The target is a toxin from a bacterial type II toxin-antitoxin system, a RelE/StbE-family mRNA interferase, an enzyme type that cuts messenger RNA.

Target sequence: MRTIERSSTFKRDYKHTKANPQHRSDLDALVMKILAALVADQTLPASNRDHALSGQWTGNRECHIKPDLLLVYRKLDHNILRLVRLGSHSELFS

The binder is a nanobody of 114 residues, numbered sequentially along the chain shown rather than by an antibody scheme.

Starting sequence: QVQLVESGGGLVQAEGSLRLSCLVSGDFRYILSLGWYRQAPGKQREFVARISDDGSTEYADSVRGRFTISKDNSKKTLYLQMGSLQPEDTAVYYCRLSKLDGYWGQGTQVTVSS

The predicted pose of the binder on its target:
Amino acid sequence: MRTIERSSTFKRDYKHTKANPQHRSDLDALVMKILAALVADQTLPASNRDHALSGQWTGNRECHIKPDLLLVYRKLDHNILRLVRLGSHSELFS
Amino acid sequence: QVQLVESGGGLVQAEGSLRLSCLVSGDFRYILSLGWYRQAPGKQREFVARISDDGSTEYADSVRGRFTISKDNSKKTLYLQMGSLQPEDTAVYYCRLSKLDGYWGQGTQVTVSS
């Protein structure tokens, strides 16, 4: 089971996302469900559209917490799950 | 916002038993896992046992078969039943709660005399 490591940017992203009324009530539950699978190296459901990123994001993966709420993460060795970013497509990739 | 308080440590003779408790106060929701770690003088903190949200357990090889981790959700309490204790089990034992943030208790001393 991997140890979770969060970037300072991810911590700010999470606070920002939690302040959004569209996410306030369900963010913790949805994120926890995905993290439980990721720390155990379980495959995410197809609906999360988990995939590797390329270009400047090479080495990172993204999955969809919601259709337009993305988690960017990376797995380091066998021991660490690093949470990199959280946000909409436009917030992360524009 | 979570606080962890360990108890149940003490001095015990080799081959003896102890039961550690960790009381969790605050938000008990969305826990990924609860666990025990230990640190002997001059050594790095090491993993002892973990119980995941789905109830599965994991043990360090050095304690497998001798220690049992369990939890009581109604009491918000994590337990470590330690049997067949040896002097090398002497350490400060720490409770850890893993959710989005990670939390540590202050630790409880276990001393095993020969």
């Amino acid at each position: 089971m991997r140890t979770i490591e969060r970037s300072s940017t991810f911590k700010r992203d999470y606070k920002h996302t939690k302040a959004n009324p569209q996410h306030r009530s369900d963010l913790d539950a949805l994120v926890m469900k995905i993290l439980a699978a990721l720390v155990a190296d379980q495959t995410l459901p197809a609906s999360n559209r988990d995939h590797a990123l390329s270009g400047q994001w090479t080495g990172n993966r993204e999955c969809h917490i919601k259709p337009d709420l993305l988690l960017v993460y990376r797995k380091l060795d066998h021991n660490i799950l690093r949470l990199v970013r959280l946000g909409s497509h436009s917030e992360l990739f524009s | 916002q979570v606080q962890l308080v360990e108890s149940g440590g003490g001095l015990v003779q080799a081959e003896g038993s102890l039961r550690l408790s960790c009381l969790v106060s605050g938000d008990f929701r969305y826990i990924l896992s609860l666990g025990w770690y230990r640190q002997a003088p001059g050594k790095q903190r090491e993993f002892v046992a973990r119980i995941s949200d789905d109830g599965s357990t994991e043990y360090a090889d050095s304690v497998r078969g001798r220690f049992t981790i369990s939890k009581d959700n109604s009491k918000k309490t994590l337990y470590l039943q330690m049997g067949s204790l040896q002097p090398e089990d002497t350490a400060v034992y720490y409770c850890r709660l893993s959710k989005l943030d990670g939390y540590w208790g202050q630790g409880t001393q276990v001393t095993v005399s020969s």

All structures and binding outcomes described here come from computation; none is a laboratory measurement.

In the starting model, the nanobody sits on a largely nonpolar helical surface of the target, next to a strand and the chain's first residues. In CDR1, binder Y30 lies against target D28, A29 and M32, L32 against target M32, L35 and A36, and S33 against target M1. In CDR2, binder R50 also covers M1. In CDR3, binder L100 rests on target R6 and Y14, while binder D101 forms a salt bridge with R6. Each mutant below is compared with the parent sequence, meaning the best design up to that point.

## Mutant 1: positions 58 and 100

The substitutions are E to K at position 58 in CDR2 and L to F at position 100 in CDR3. In the parent sequence, E58 makes only marginal contact with target M1, whereas L100 packs against R6 and Y14. The pair is predicted to be deleterious, and the parent sequence is retained. The model gives no reliable placement for either new side chain. Phenylalanine is bulkier than leucine and may fit poorly here, but the reversed charge at position 58 could equally contribute.

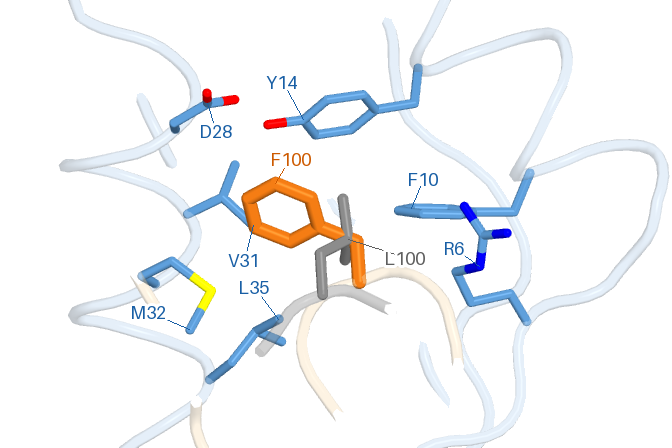
Close-up of L to F at position 100, with the old side chain in gray, the new one in orange and target residues, including R6, Y14 and M32, in blue. In every panel, a dashed line is a polar contact in that particular model; only those that persist from model to model count as bonds in the text.

## Mutant 2: position 50

The single substitution is R to L at position 50 in CDR2, where the arginine lies against target M1. It underperforms the parent sequence in silico, so R50 stays. No contact by L50 can be read with confidence. Leucine and methionine are both nonpolar, so matching M1 in polarity is evidently not sufficient, and the contacts offer no fuller explanation.

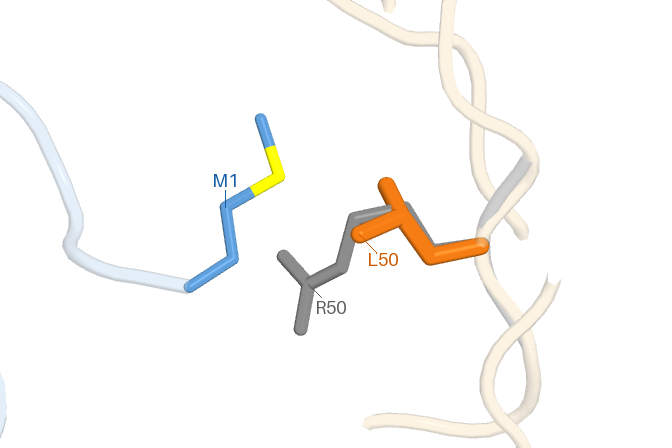
Close-up of R to L at position 50 beside target M1, with the mutant laid onto the parent's pose.

## Mutant 3: position 100

Here L becomes Y at position 100, again replacing the CDR3 leucine that touches target R6 and Y14. Predicted affinity is lower, and L100 remains in the parent sequence. The tyrosine's contacts are not resolved reliably. Because this substitution stands alone, the loss belongs to position 100; an aromatic ring may simply be too large for the space that leucine fills.

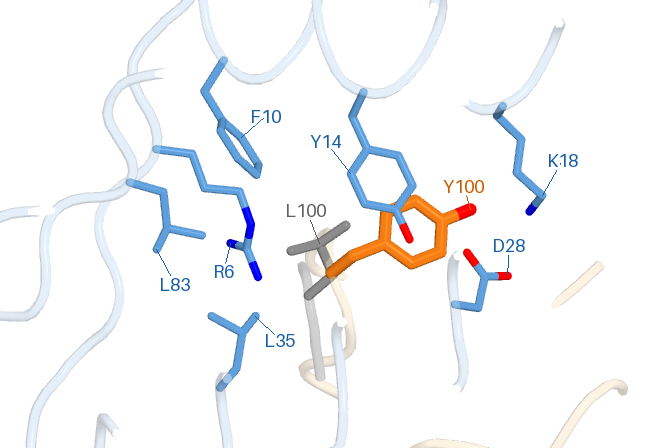
Close-up of L to Y at position 100, with target R6, F10, Y14 and neighboring residues.

## Mutant 4: positions 32, 53 and 98

Three substitutions arrive together: L to V at position 32 in CDR1, D to S at position 53 in CDR2 and S to Q at position 98 in CDR3. Before the change, L32 packs on target M32, L35 and A36, while D53 and S98 have no steady contact with the target. The combination is predicted to improve binding, and all three substitutions enter the parent sequence.

V32 keeps L35 and A36 but gives up M32, S53 grazes M32 and A36, and Q98 now rests on I4. Around target M1, S52 gains packing, and the side chains of R50 and E58 hydrogen-bond to its backbone, while S33 loses its packing there. The added contacts may account for the gain, though it cannot be assigned to any one substitution.

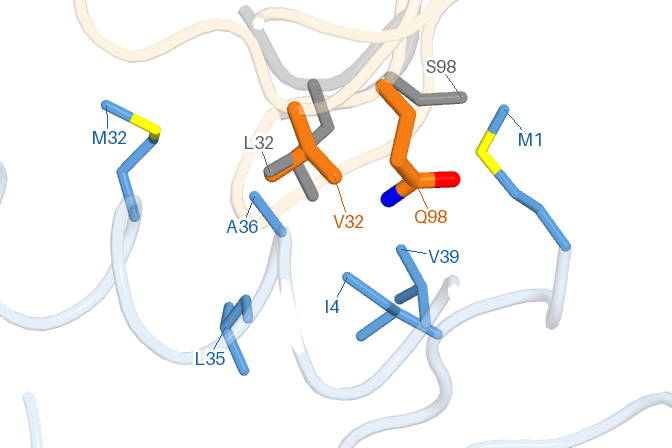
Close-up of L to V at position 32 and S to Q at position 98, with target M1, I4, M32, L35, A36 and V39.

## Mutant 5: position 98

The newly introduced glutamine is tested by Q to E at position 98. In the parent sequence, Q98 packs on target I4. The substitution is expected to hurt binding severely, and Q98 is kept. No dependable contact is seen for E98. The two side chains are similar in size, so the likely problem is the negative charge placed beside a nonpolar isoleucine.

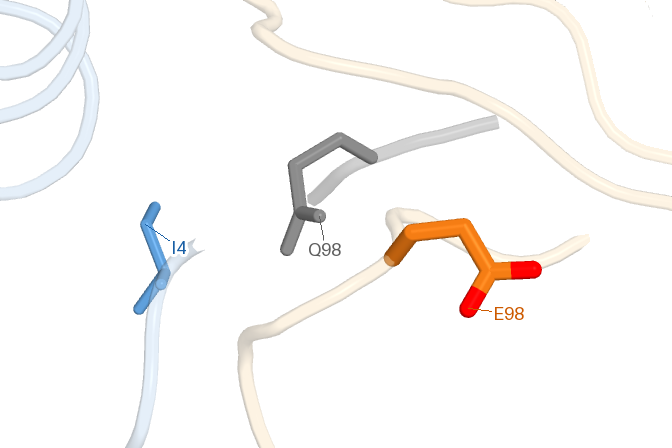
Close-up of Q to E at position 98 beside target I4.

## Mutant 6: positions 30 and 100

Y to S at position 30 in CDR1 is combined with L to A at position 100 in CDR3. Y30 covers target D28, A29 and M32; L100 now touches F10 as well as R6 and Y14. The double mutant is predicted to be strongly deleterious, leaving the parent sequence as it was. Neither replacement has a trustworthy position in the model. Both are much smaller than the residues they replace, so lost packing is a plausible cause, without showing which position matters more.

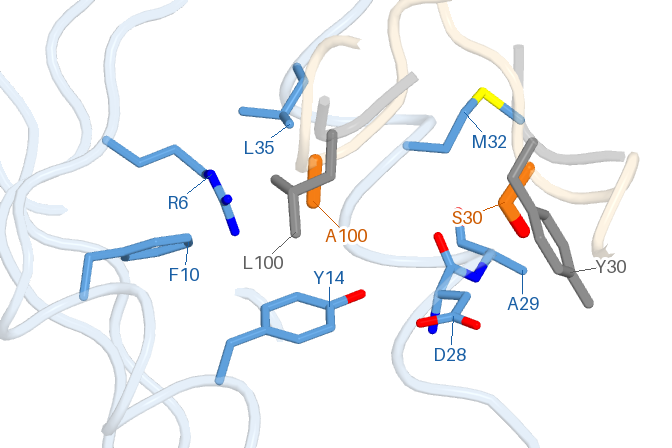
Close-up of Y to S at position 30 and L to A at position 100, with target R6, F10, Y14, D28, A29, M32 and L35.

## Mutant 7: positions 32, 52 and 101

This mutant carries V to Y at position 32, S to N at position 52 and D to N at position 101. The residues replaced contact target L35 and A36 (V32), M1 (S52) and R6, through a salt bridge (D101). In silico it underperforms the parent sequence by a wide margin, and none of the three is adopted. The new contacts cannot be assigned confidently. Asparagine is uncharged and cannot maintain the salt bridge to R6, which may be part of the loss, but the larger residues at positions 32 and 52 are not excluded.

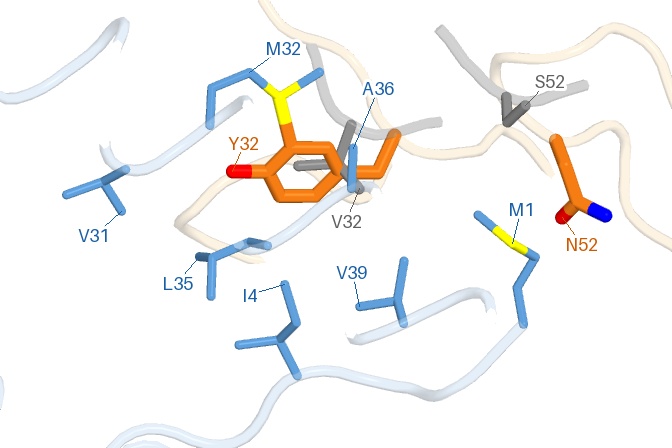
Close-up of V to Y at position 32 and S to N at position 52, with target M1, I4, M32, L35, A36 and V39 among the residues drawn.

## Mutant 8: positions 33 and 50

S to N at position 33 accompanies R to Y at position 50. S33 only grazes target M1, while R50 packs on it and hydrogen-bonds to its backbone. Predicted affinity is far lower, and both original residues remain. No secure contacts emerge for N33 or Y50. Tyrosine offers a bulky ring in place of a flexible charged chain, which may suit the space near M1 poorly, although N33 could share the blame.

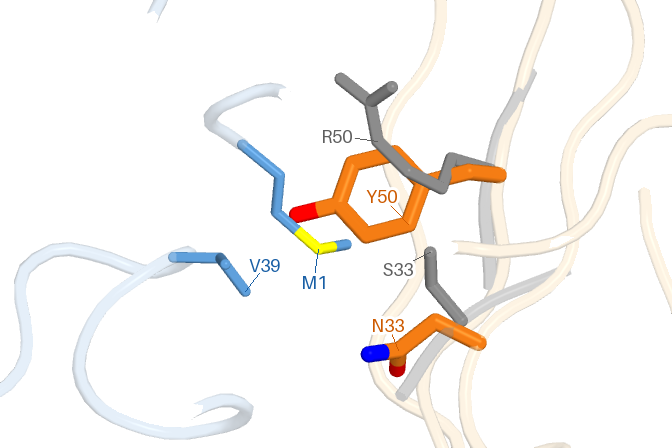
Close-up of S to N at position 33 and R to Y at position 50, with target M1 and V39 and the mutant laid onto the parent's pose.

## Mutant 9: positions 54 and 100

The substitutions are D to Q at position 54 in CDR2 and L to R at position 100 in CDR3. D54 has slight contact with target Q42; L100 packs on R6, F10 and Y14. Together they are expected to hurt binding greatly, so neither is carried forward. The model does not place the new side chains convincingly. Arginine at position 100 brings a positive charge toward target R6, a likely source of repulsion, but the pair does not isolate that effect.

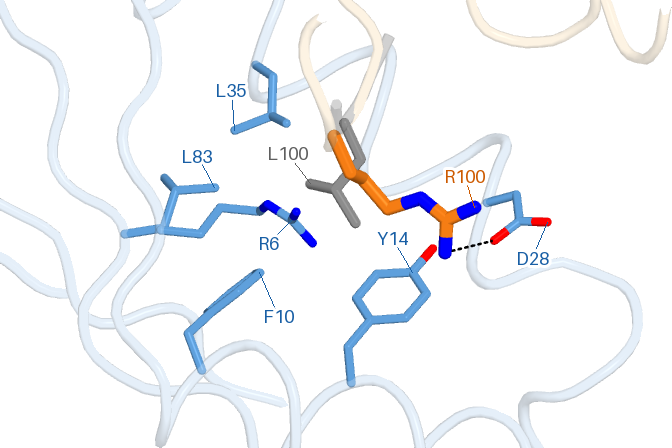
Close-up of L to R at position 100, with target R6, F10, Y14, D28, L35 and L83.

## Mutant 10: position 30

Y to G at position 30 removes the CDR1 side chain that lies over target D28, A29 and M32. This single substitution is predicted to impair binding severely, and Y30 stays in the parent sequence. No reliable contact remains visible at G30. Glycine has no side chain with which to cover these residues, the simplest explanation for the drop.

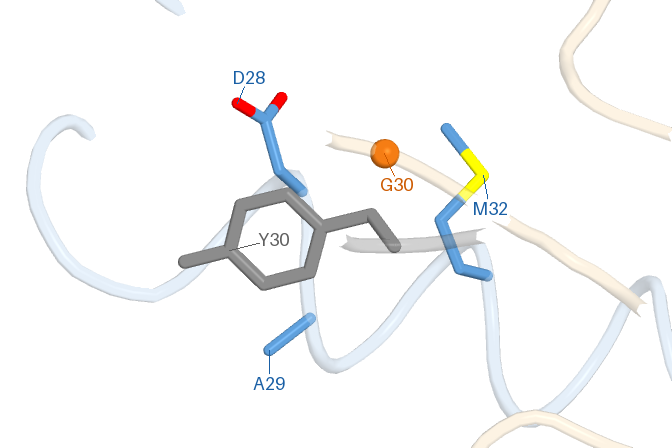
Close-up of Y to G at position 30, with target D28, A29 and M32.

## Mutant 11: positions 30 and 96

Y to G at position 30 returns, now joined by R to Q at position 96 in CDR3. Y30 has the contacts just described, and R96 lightly touches target T3. The double mutant is again predicted to be highly deleterious, and the parent sequence does not change. Neither new residue has contacts that can be trusted. The loss of the tyrosine side chain is enough to explain the result, so it says little about R96.

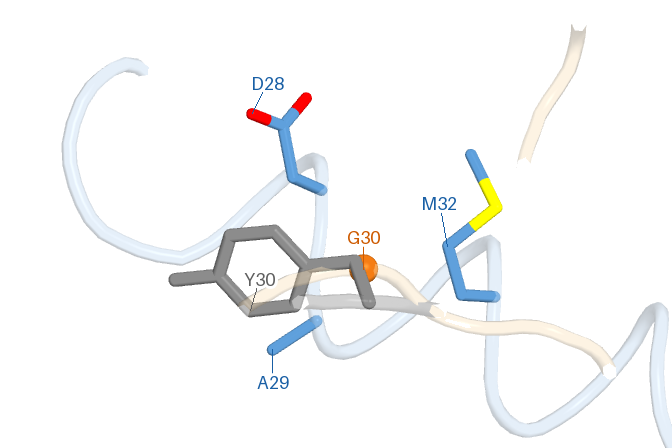
Close-up of Y to G at position 30 in the double mutant, with target D28, A29 and M32.

## Mutant 12: positions 30 and 54

Y to V at position 30 is paired with D to E at position 54. Y30 packs on target D28, A29 and M32, and D54 only brushes Q42. The pair outperforms the parent sequence in silico, and both substitutions are carried forward.

V30 still reaches D28, A29 and M32, while E54 makes slight contact with K33. Elsewhere, R50 loses its hydrogen bond to the M1 backbone, Q98 its packing on I4 and L100 its packing on F10. Valine evidently retains enough nonpolar surface to cover the site, but the contacts do not explain why the prediction improves.

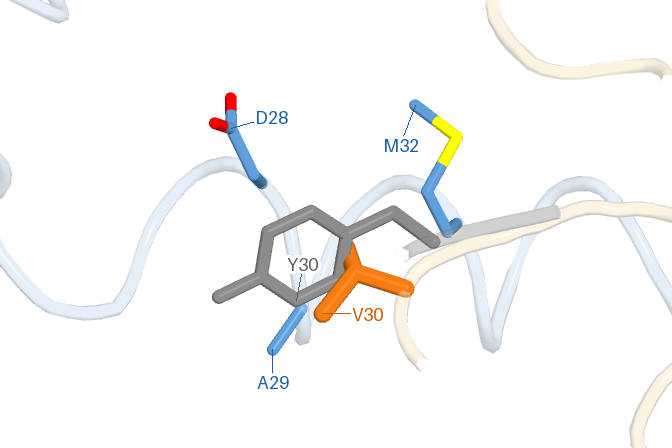
Close-up of Y to V at position 30, with target D28, A29 and M32.

## Mutant 13: position 50

R to A at position 50 shortens the CDR2 side chain that packs on target M1. The substitution is predicted to be beneficial, and A50 joins the parent sequence. Alanine still packs on M1, V32 regains contact with M32, and Q98 again rests on I4. A small side chain may relieve crowding near M1, a reading compatible with the poorer predictions for leucine and tyrosine at this position.

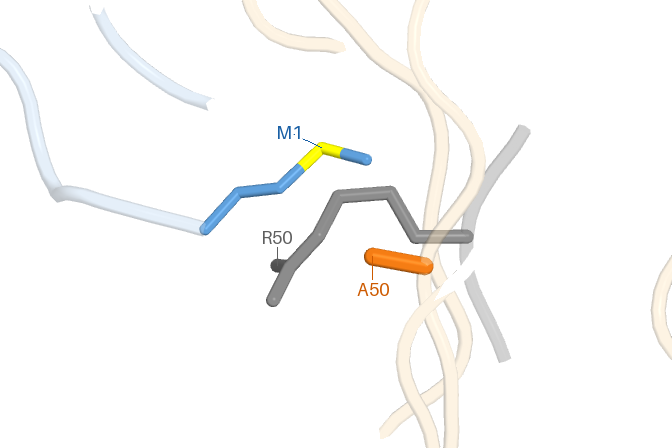
Close-up of R to A at position 50 beside target M1.

## Mutant 14: positions 50, 53 and 101

A to R at position 50 is combined with S to N at position 53 and D to E at position 101. A50 packs on target M1, S53 grazes A36, and D101 forms the salt bridge with R6. The triple mutant is predicted to impair binding, and the parent sequence is unaltered. R50 packs on M1 and E101 keeps the salt bridge while also packing on R6, but N53 has no steady contact and S52 loses M1. The larger residue at position 50 may crowd this edge, though the three effects cannot be separated.

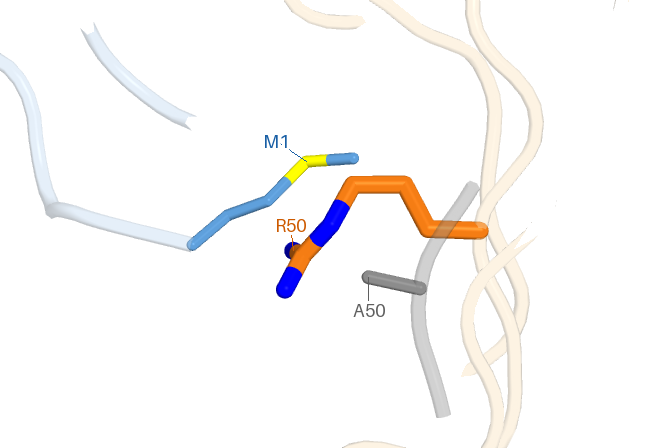
Close-up of A to R at position 50 beside target M1.

## Mutant 15: positions 30, 33 and 99

V to Y at position 30 comes with S to V at position 33 and K to Y at position 99. V30 packs on target D28 and M32; S33 lightly touches M1, and K99 lightly touches I4 and M32. Predicted affinity is lower, and no substitution is kept. Y30 covers D28, A29 and M32, V33 packs on M1, and Y99 hydrogen-bonds to Y14 and D28. However, A50 loses M1 and L100 loses M32. Those losses may outweigh the new contacts, but the responsible substitution is unclear.

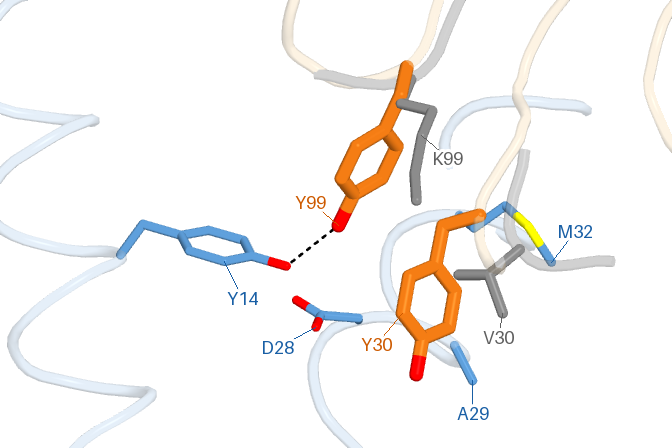
Close-up of V to Y at position 30 and K to Y at position 99, with target Y14, D28, A29 and M32.

## Mutant 16: positions 30 and 102

V to Y at position 30 is now paired with G to S at position 102 in CDR3. V30 packs on target D28 and M32, while G102 has no steady contact. The pair is predicted to improve binding, and both substitutions are retained. Y30 adds A29 to its contacts; S102 still touches nothing steadily. V32 gains A36, R96 hydrogen-bonds to T3, and Q98 hydrogen-bonds to the backbone of R2. The larger tyrosine surface may help, but an indirect effect of S102 cannot be excluded.

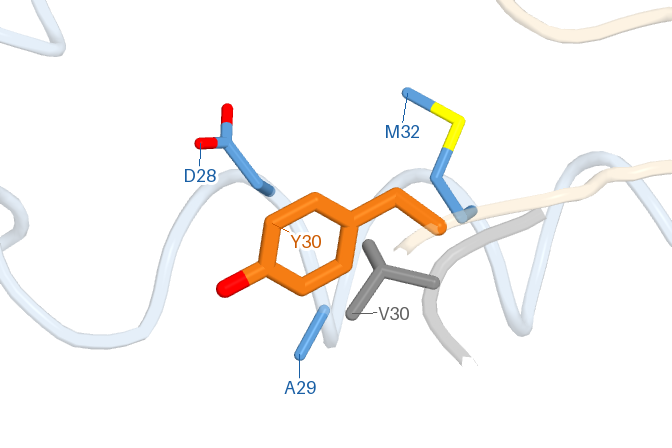
Close-up of V to Y at position 30, with target D28, A29 and M32.

## Final design

The last parent sequence is the best overall, with predicted affinity far higher than that of the starting design. It differs by L32V, R50A, D53S, D54E, S98Q and G102S.

Final sequence: QVQLVESGGGLVQAEGSLRLSCLVSGDFRYIVSLGWYRQAPGKQREFVAAISSEGSTEYADSVRGRFTISKDNSKKTLYLQMGSLQPEDTAVYYCRLQKLDSYWGQGTQVTVSS

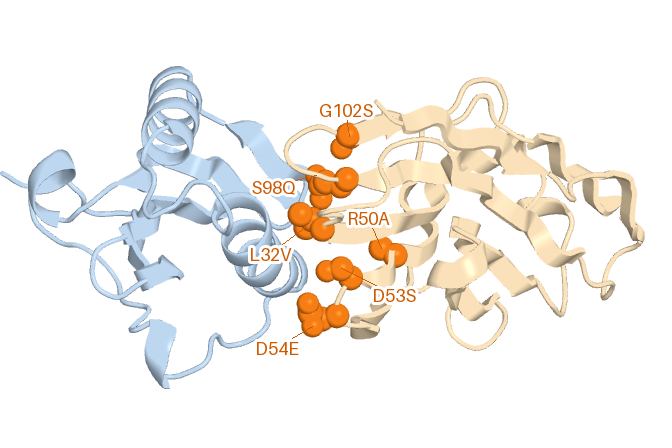
The whole final complex, with the target in pale blue, the binder in pale orange and side chains that differ from the start shown as orange spheres.

## What this target wants from a binder

The predictions favor nonpolar cover over the target's helices. At binder position 30, tyrosine or valine can cover D28, A29 and M32, with the preference depending on the surrounding sequence; glycine is strongly disfavored. At position 32, valine suits the patch formed by I4, M32, L35, A36 and V39, while tyrosine appears only in a failing combination. At position 100, leucine is favored over R6, Y14 and M32. Tyrosine alone is worse there, and phenylalanine, alanine and arginine all occur in poorer combinations.

Near target M1, a small residue at position 50 is favored, with alanine ahead of arginine in the direct comparison. S52 and E58 complete this edge, but their replacements are tested only alongside other changes. At position 98, the predictions favor a polar, uncharged glutamine that reaches I4 and the nearby backbone, and they clearly disfavor glutamate. D101 supplies a negative charge opposite R6; keeping it is prudent, though no mutant isolates its value. R96 contacts T3, but its importance is likewise unresolved.

The main things to avoid are an empty position 30, a negative charge beside I4, and bulk at position 50. The benefits of S53, E54 and S102 remain uncertain because each arrives with other substitutions.